Student: The target is a head-to-tail stopper from unclassified Caudoviricetes: MKVSDVPVPAHRLMLGDVGRTVISETYRDKNKTTKPTTWRKRDGTVGRKRLYTIDSIYVHSNGNILINSGIYLRRDTDVFFVLEMDDGDDADY

The starting nanobody, numbered sequentially along its chain, is: EVQLVESGGGLVQTGDSLRLSCAASGSTSSIHDMAWFRQAPGKQRELVARVLGNILKKYADFAKVRFTISRDTAKQTVYLQMSSLRPEDTAVYYCAVKADDTPYWGQGTQVTVSS

The predicted pose of the binder on its target:
């Protein structure tokens, strides 16, 4: 899985990002719709990163972000975009 | 649990187009990855196309030009638009999804392309 080198802070997500698959930390996943990822940052840090697809974005007046009516991000959360699927993922079916 | 129902298969002639549909039901909130596979008699099952989310797509070499995968997240449905069909596309086409990394498969739909 190829992931973007440079993240976007959550409050800078755009309408054009709806439908994209992303990786970020979340402080709440109300509906349990995200999945854990083994993706590591280039600095080797293993975070509590979650993978999910953006279907909707709500921006609260305080800048916090609600994704898909259940995934909660702080305004400055780093959001990384999945750019390519791993060729090995086909074998997992 | 996820249940998958394929539809849209049938007998067509060389050069025809066909649209396959696969509706997912059950515990679908954790589905991020949907795919189409096919299996011809006596051959191994092979990937046709995958979609992650709605935008990121992967195709087998034979499908890159002639086939299009798409997903309607609201309906939890994945489509395979096949055009310029050839006899070698004759196979059972299977819908597959991953929910929480667990794969689920449909029963398959037969596509037969005659000369």
């Amino acid at each position: 899985m190829k992931v973007s080198d440079v993240p976007v802070p959550a409050h800078r997500l755009m309408l054009g990002d709806v439908g994209r698959t992303v990786i970020s930390e979340t402080y709440r996943d109300k509906n349990k719709t995200t999945k854990p990822t083994t993706w590591r940052k280039r600095d080797g840090t293993v975070g509590r990163k979650r993978l999910y697809t953006i279907d909707s974005i709500y921006v609260h007046s305080n800048g916090n972000i609600l994704i898909n009516s259940g995934i909660y991000l702080r305004r400055d959360t780093d959001v990384f975009f999945v750019l390519e699927m791993d060729d090995g993922d086909d074998a997992d079916y | 649990e996820v249940q998958l129902v394929e539809s849209g298969g049938g007998l067509v002639q060389t050069g025809d187009s066909l649209r396959l549909s696969c509706a997912a039901s059950g515990s679908t909130s954790s589905i991020h990855d949907m795919a189409w596979f096919r299996q011809a008699p006596g051959k191994q099952r092979e990937l046709v196309a995958r979609v992650l989310g709605n935008i990121l797509k992967k195709y087998a070499d034979f499908a890159k030009v002639r086939f299009t995968i798409s997903r309607d997240t609201a309906k939890q449905t994945v489509y395979l638009q096949m055009s310029s069909l050839r006899p070698e596309d004759t196979a059972v086409y299977y819908c597959a999804v991953k929910a929480d990394d667990t794969p689920y498969w449909g029963q398959g739909t037969q596509v037969t392309v005659s000369s």

Tutor: All structures and binding effects here are computed estimates that no experiment has checked.

Student: What do Ser29His and Asp33Trp do in the binder's CDR1?

Tutor: The variant ranks far lower, with no reliable pose. Ser29 has no stable contact, but Asp33 hydrogen-bonds to target Tyr93. Tryptophan may crowd that spot, though the swaps aren't separated.

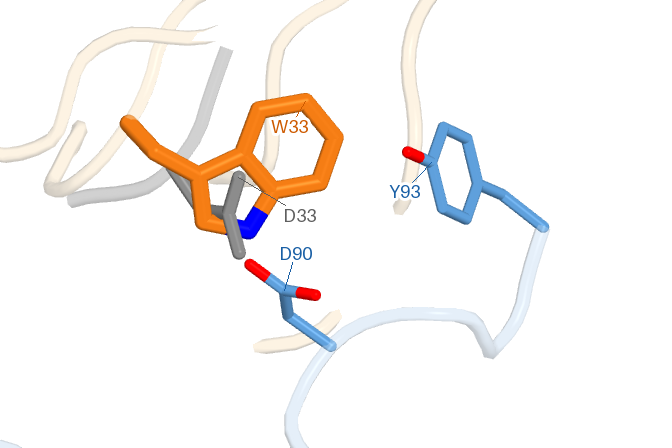
Asp33Trp near target Asp90 and Tyr93, with the old side chain gray, the new orange and target residues blue. The close-ups each come from a single predicted structure, whose polar contacts are dashed; the description keeps to bonds found in a majority of the models.

Student: And Lys58Ile, in CDR2?

Tutor: The predicted effect is strongly negative, and the placement becomes uncertain. Lys58 forms salt bridges with target Asp87 and Asp90, which uncharged isoleucine cannot do.

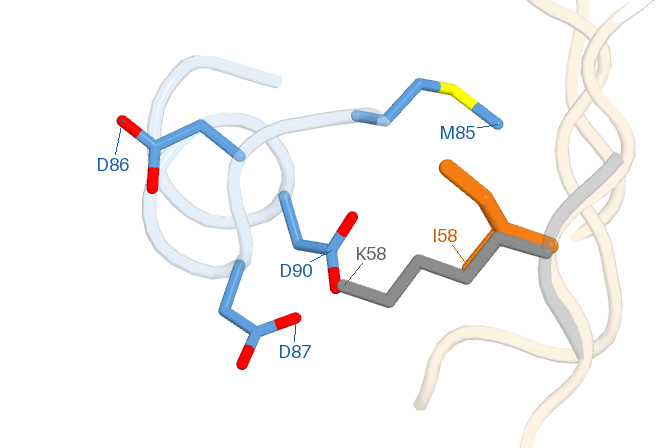
Lys58Ile overlaid on the earlier pose, near target Asp87 and Asp90.

Student: What about Leu52Ile with Leu56Ile?

Tutor: That ranks lower, without a dependable pose. Leu52 rests against target Thr21, Val82 and Met85, and Leu56 along target Val82 to Met85. Isoleucine is similarly hydrophobic but branches nearer the backbone, so shape probably matters.

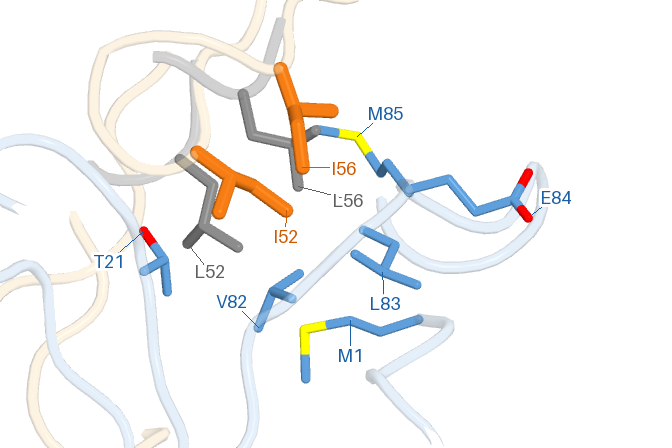
Leu52Ile and Leu56Ile near target Thr21 and Val82 to Met85.

Student: Suppose we combine Ser29Tyr, Ser30Asn and Leu52Met.

Tutor: This ranks higher and becomes the best design so far. Neither serine has a lasting contact, whereas Tyr29 lies against target Asn68, Gly70 and Ile71, its backbone hydrogen-bonding to Asn68. Asn30 only grazes the target, and Met52 trades target Val82 for Leu51. The ring's added packing may help, but no swap is isolated.

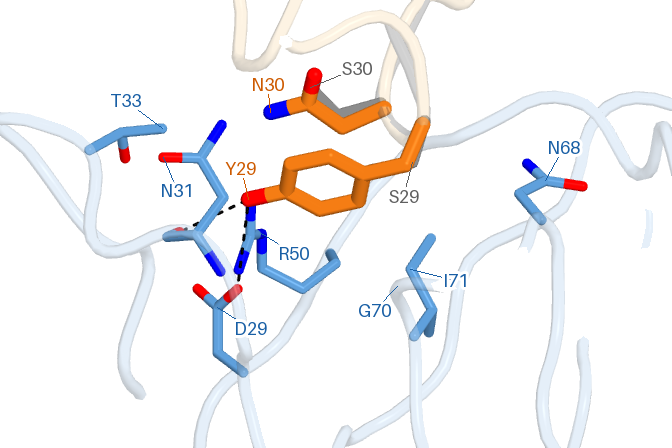
Ser29Tyr and Ser30Asn near target Asn68, Gly70 and Ile71, with the old binder overlaid on the new pose.

Student: From there, Asp33Asn and Ile55Ser?

Tutor: The predicted effect is negative. Asn33 loses aspartate's hydrogen bond to target Tyr93, suggesting the acid is the better acceptor. Ser55 drops a faint contact with target Gly19 and Arg20, and binder Tyr29 leaves target Asn68 and Gly70.

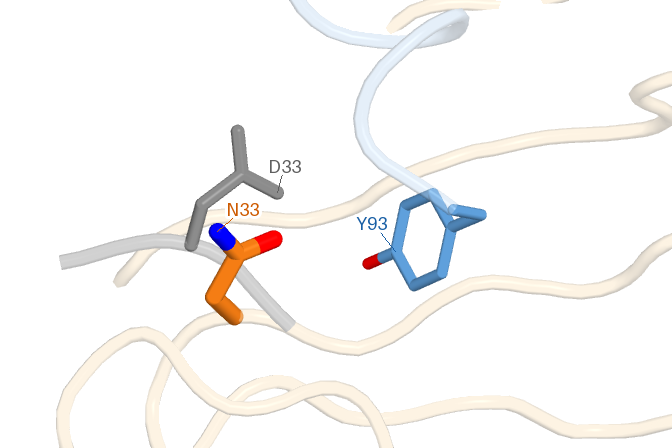
Asp33Asn beside target Tyr93.

Student: How do Tyr29Ala and His32Glu fare?

Tutor: They rank much lower. Ala29 keeps the backbone bond but loses target Gly70 and Ile71. Glu32 gains a backbone bond to target Thr53 but gives up histidine's contact with target Tyr52. Losing either ring's packing could be responsible.

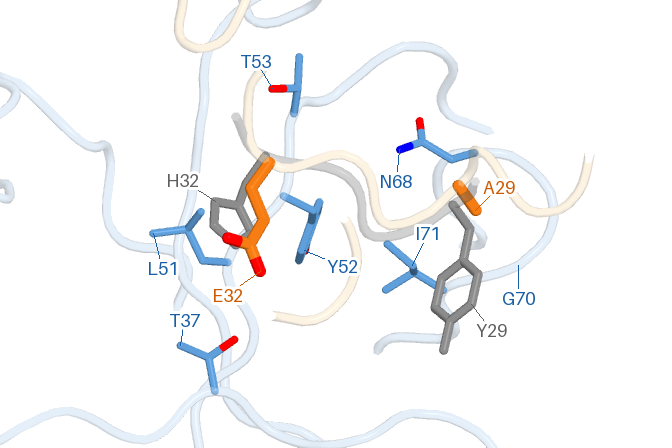
Tyr29Ala and His32Glu near target Leu51, Tyr52, Asn68 and Ile71.

Student: And Tyr29Phe alone?

Tutor: The ranking is about unchanged, so tyrosine stays. Phenylalanine makes the same contacts, implying that the hydroxyl adds little here.

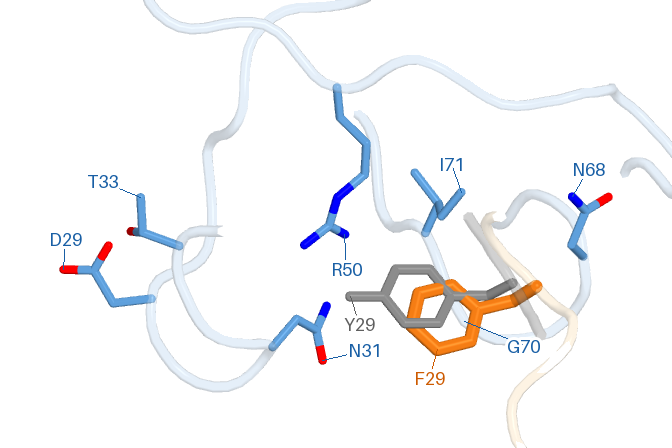
Tyr29Phe near target Asn68, Gly70 and Ile71.

Student: What does Ser27Ala do in CDR1?

Tutor: It ranks lower, though neither residue steadily touches the target, so direct contacts don't explain it. Binder Tyr29 moves from target Asn68 and Gly70 toward Thr33, and binder Asn30 meets target Asp55, perhaps reflecting a shifted loop.

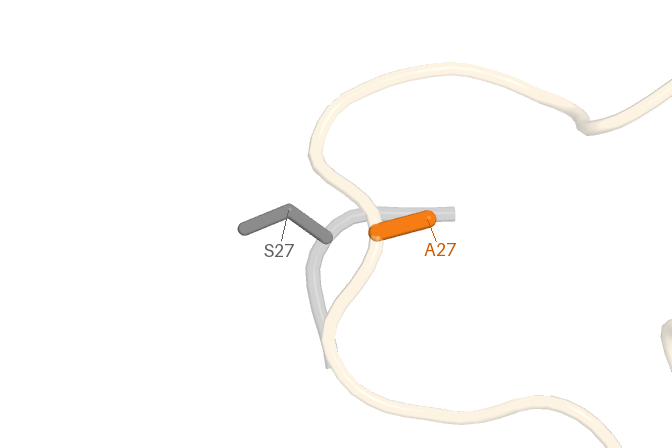
Ser27Ala, with the old binder overlaid on the new pose and no target residue close enough to draw.

Student: Take Asn30Glu, Arg50Thr and Lys57Phe together.

Tutor: The predicted effect is heavily negative, leaving no trustworthy pose. Asn30 and Lys57 are peripheral, while binder Arg50 leans on target Tyr93. Removing positive charges and adding an acid may suit the target's acidic tail poorly.

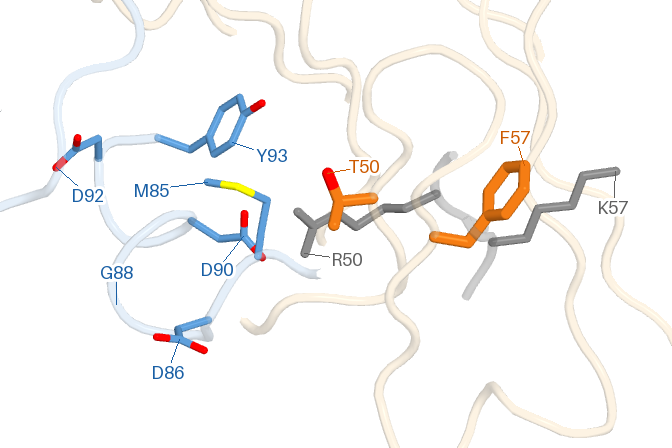
Arg50Thr and Lys57Phe near target Asp86, Asp90 and Tyr93.

Student: What about Met52Leu, Gly53Phe and Ala96Gly?

Tutor: That ranks far lower, with no settled placement. The starting design accommodates Leu52, so I suspect the others. Gly53's backbone hydrogen-bonds to target Thr21 and Thr53, probably leaving no room for a ring, and Ala96 offers target Tyr93 a methyl group that glycine lacks.

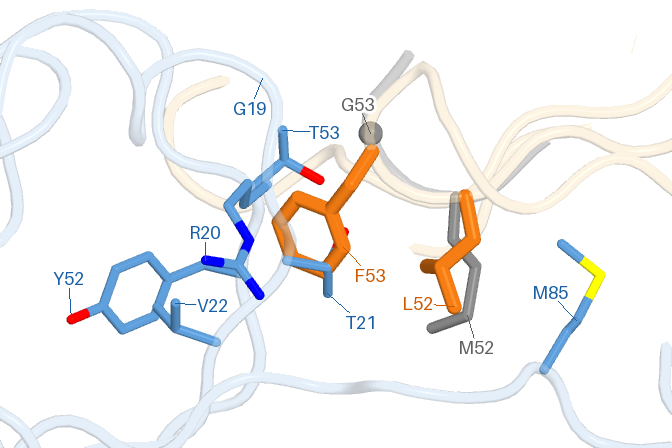
Gly53Phe and Met52Leu overlaid on the earlier pose, near target Thr21, Thr53 and Met85.

Student: And Asn54Ser, Leu56Val and Lys58Asn, all in CDR2?

Tutor: Their predicted effect is negative. Ser54 preserves the backbone bond to target Gly19, but Val56 loses target Val82 to Met85, probably because it is too short. Asn58 loses lysine's contacts, which are only marginal in this design.

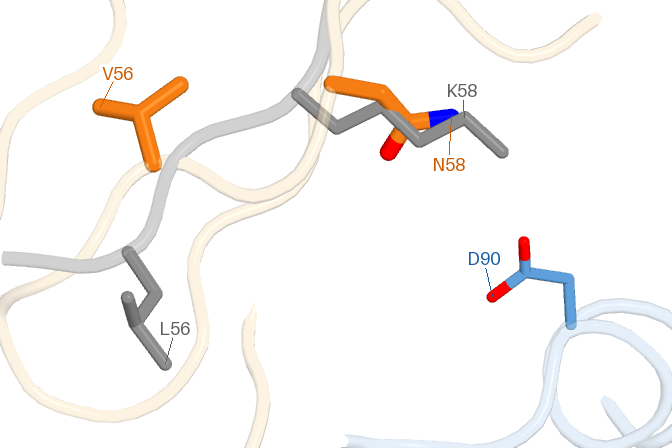
Leu56Val and Lys58Asn near target Asp90, with the old binder overlaid on the new pose.

Student: What happens with Ile55Arg?

Tutor: The predicted effect is positive, making this the best design so far. Isoleucine merely brushes target Gly19 and Arg20. Arginine lies along Arg20 and hydrogen-bonds to target Val18's backbone, which apparently outweighs the two positive charges being close.

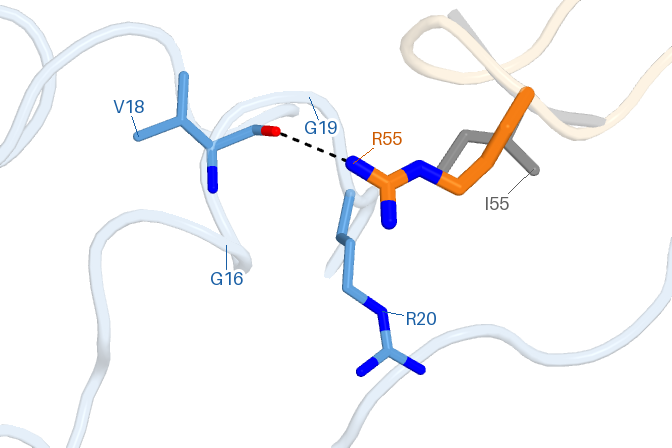
Ile55Arg near target Gly16, Val18, Gly19 and Arg20.

Student: Then Tyr29Trp with Ile31Met?

Tutor: The variant ranks about level and isn't kept. Trp29 retains target Asn68 and Ile71 but loses target Asp29 and Gly70, while binder Arg50 gains a salt bridge to target Asp89. Met31 keeps isoleucine's backbone bond to target Thr53, which may explain that position's tolerance.

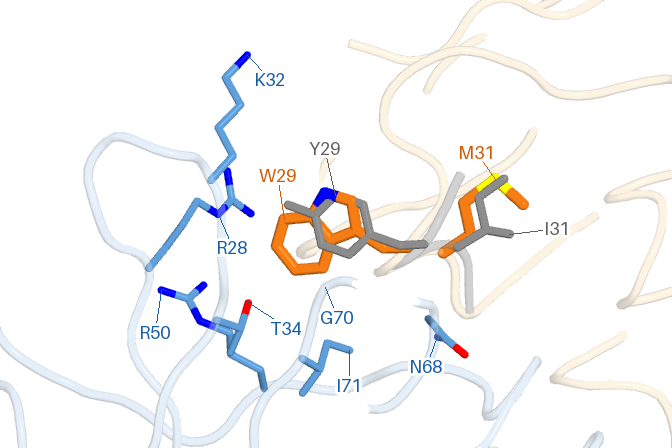
Tyr29Trp and Ile31Met near target Asn68, Gly70 and Ile71.

Student: How about Asp33Glu, with Pro103Arg in CDR3?

Tutor: The pair ranks higher and is now the best design so far. Glu33 keeps the hydrogen bond to target Tyr93. Arg103 touches that ring as proline does, and adds a hydrogen bond to target Asp92's backbone. Binder Arg50 gains a bond to target Asp86's backbone, while Lys58 loses its bridge to target Asp90. Neither swap can take sole credit.

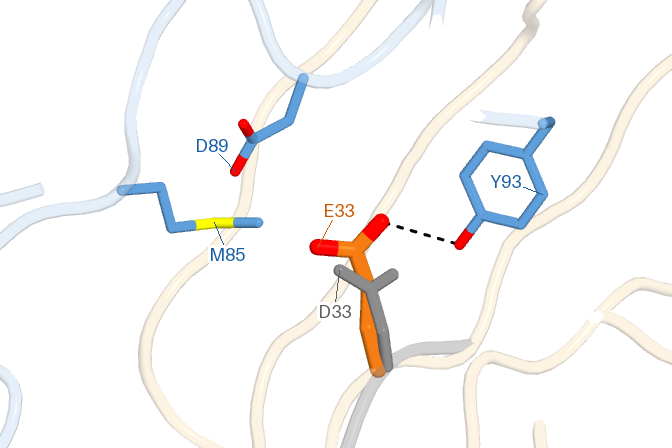
Asp33Glu near target Met85, Asp89 and Tyr93.

Student: What does Gly53Ser do?

Tutor: Its predicted effect is sharply negative, and no convincing pose remains. Glycine's backbone bonds to target Thr21 and Thr53 seem to need a spacing or conformation that even serine disturbs, consistent with the phenylalanine variant.

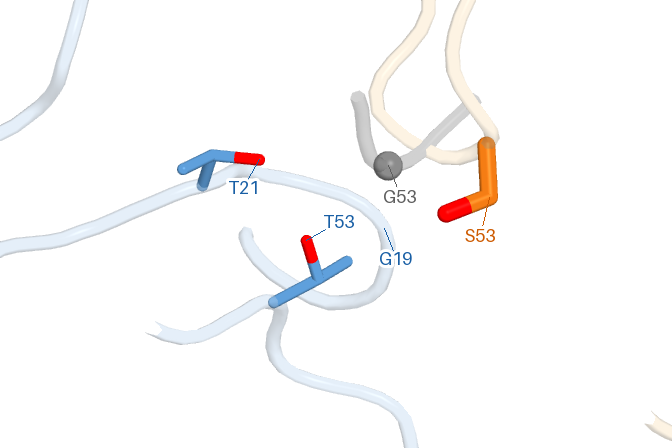
Gly53Ser near target Gly19, Thr21 and Thr53.

Student: And Ser27Lys, Tyr29Lys and Glu33Leu?

Tutor: They rank lower. Lys27 loses a faint contact with target Asn31. Lys29 keeps the backbone bond but loses target Asp29 and Ile71, and Leu33 cannot hydrogen-bond to target Tyr93. The missing ring and acid are both plausible causes.

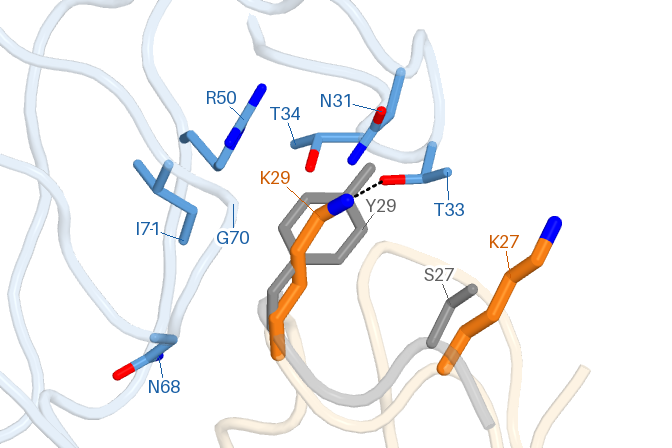
Tyr29Lys and Ser27Lys near target Asn31, Asn68, Gly70 and Ile71.

Student: Consider Tyr29Arg, Asp101Leu and Arg103Leu.

Tutor: That variant ranks much lower. Arg29 only skims the target, lacking tyrosine's packing and hydrogen bonds. Leu103 still touches target Tyr93 but loses the Asp92 bond, and Leu101 drops a light contact around target Pro36. Binder Asp100 also loses its salt bridge to target Arg50, so the cost may be shared.

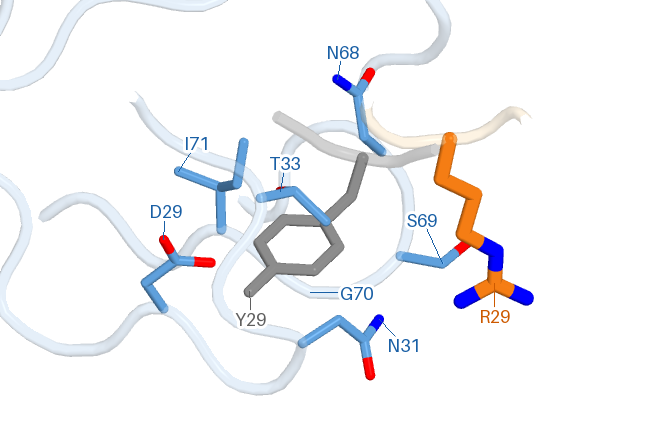
Tyr29Arg near target Asp29, Asn68, Gly70 and Ile71.

Student: What about Arg55Lys with Lys98Ser?

Tutor: The predicted effect is strongly negative. Lys55 loses arginine's bonds to the backbone of target Gly16 and Val18, so charge alone seems insufficient. In CDR3, Ser98 gives up a salt bridge to target Asp92 and packing against Tyr93, and binder Ala35 and Phe37 lose that ring too.

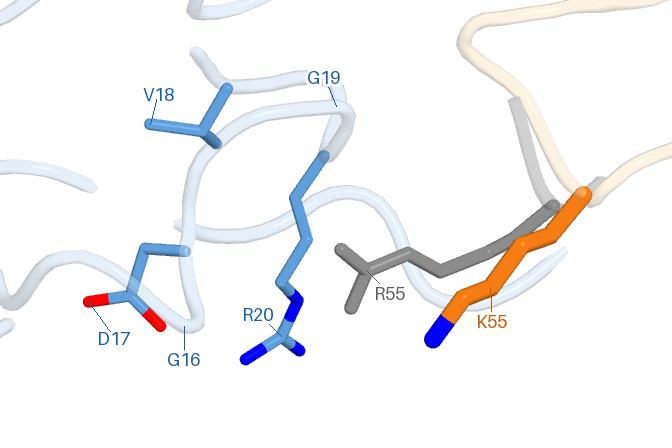
Arg55Lys near target Gly16, Val18 and Arg20.

Student: And Arg55Gly with Asp100Asn?

Tutor: It ranks far lower, with an uncertain pose. Glycine removes the side chain that reaches target Gly16 and Val18, and neutral asparagine cannot replace Asp100's salt bridge to target Arg50. Either could matter.

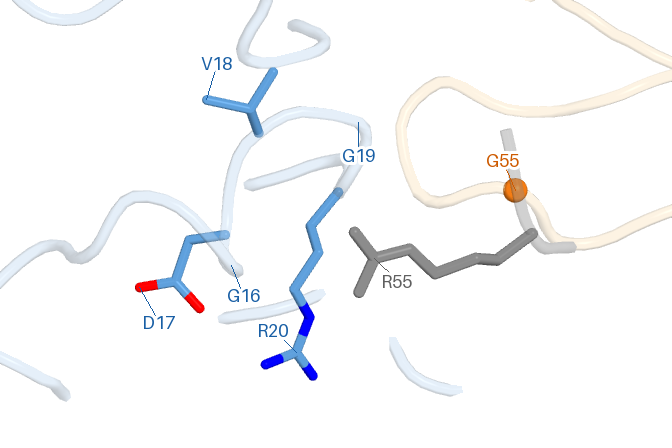
Arg55Gly overlaid on the earlier pose, near target Gly16, Val18 and Arg20.

Student: Which design is best overall?

Tutor: The one carrying Ser29Tyr, Ser30Asn, Asp33Glu, Leu52Met, Ile55Arg and Pro103Arg. It ranks far higher than the start, with a confidently predicted interface: EVQLVESGGGLVQTGDSLRLSCAASGSTYNIHEMAWFRQAPGKQRELVARVMGNRLKKYADFAKVRFTISRDTAKQTVYLQMSSLRPEDTAVYYCAVKADDTRYWGQGTQVTVSS

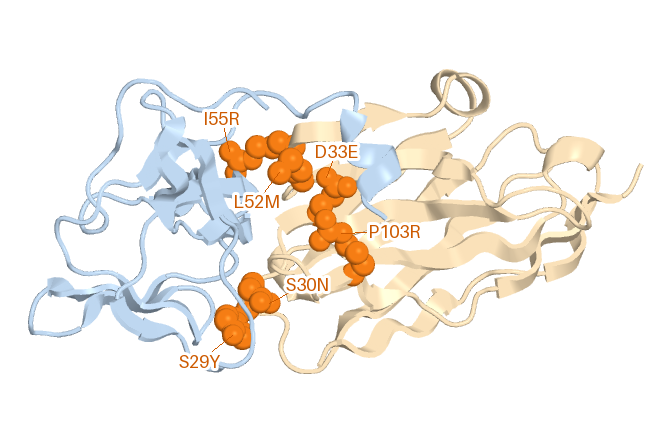
The final complex, with the target pale blue, the binder pale orange and changed side chains as orange spheres.

Student: So what does this target want from a binder?

Tutor: The predictions favor enclosing target Tyr93 with binder Ala35, Phe37, Ala96 and Trp105, plus an acid at 33 to hydrogen-bond to it. The surrounding acidic tail suits the binder's positive Arg50, Lys58, Lys98 and Arg103, while binder Asp100 pairs with target Arg50.

In CDR2, they favor methionine or leucine at 52 and leucine at 56 against target Val82 and Met85, glycine at 53, and arginine at 55 to reach target backbone. In CDR1, they favor an aromatic ring at 29 against target Ile71, with Ser27 and His32 retained.

The clearest things to avoid are a side chain at 53 and a hydrophobic replacement for Lys58. Isoleucine or valine in place of the CDR2 leucines, and losing the ring at 29 or the acid at 33, also look unfavorable, though that evidence comes from combined swaps.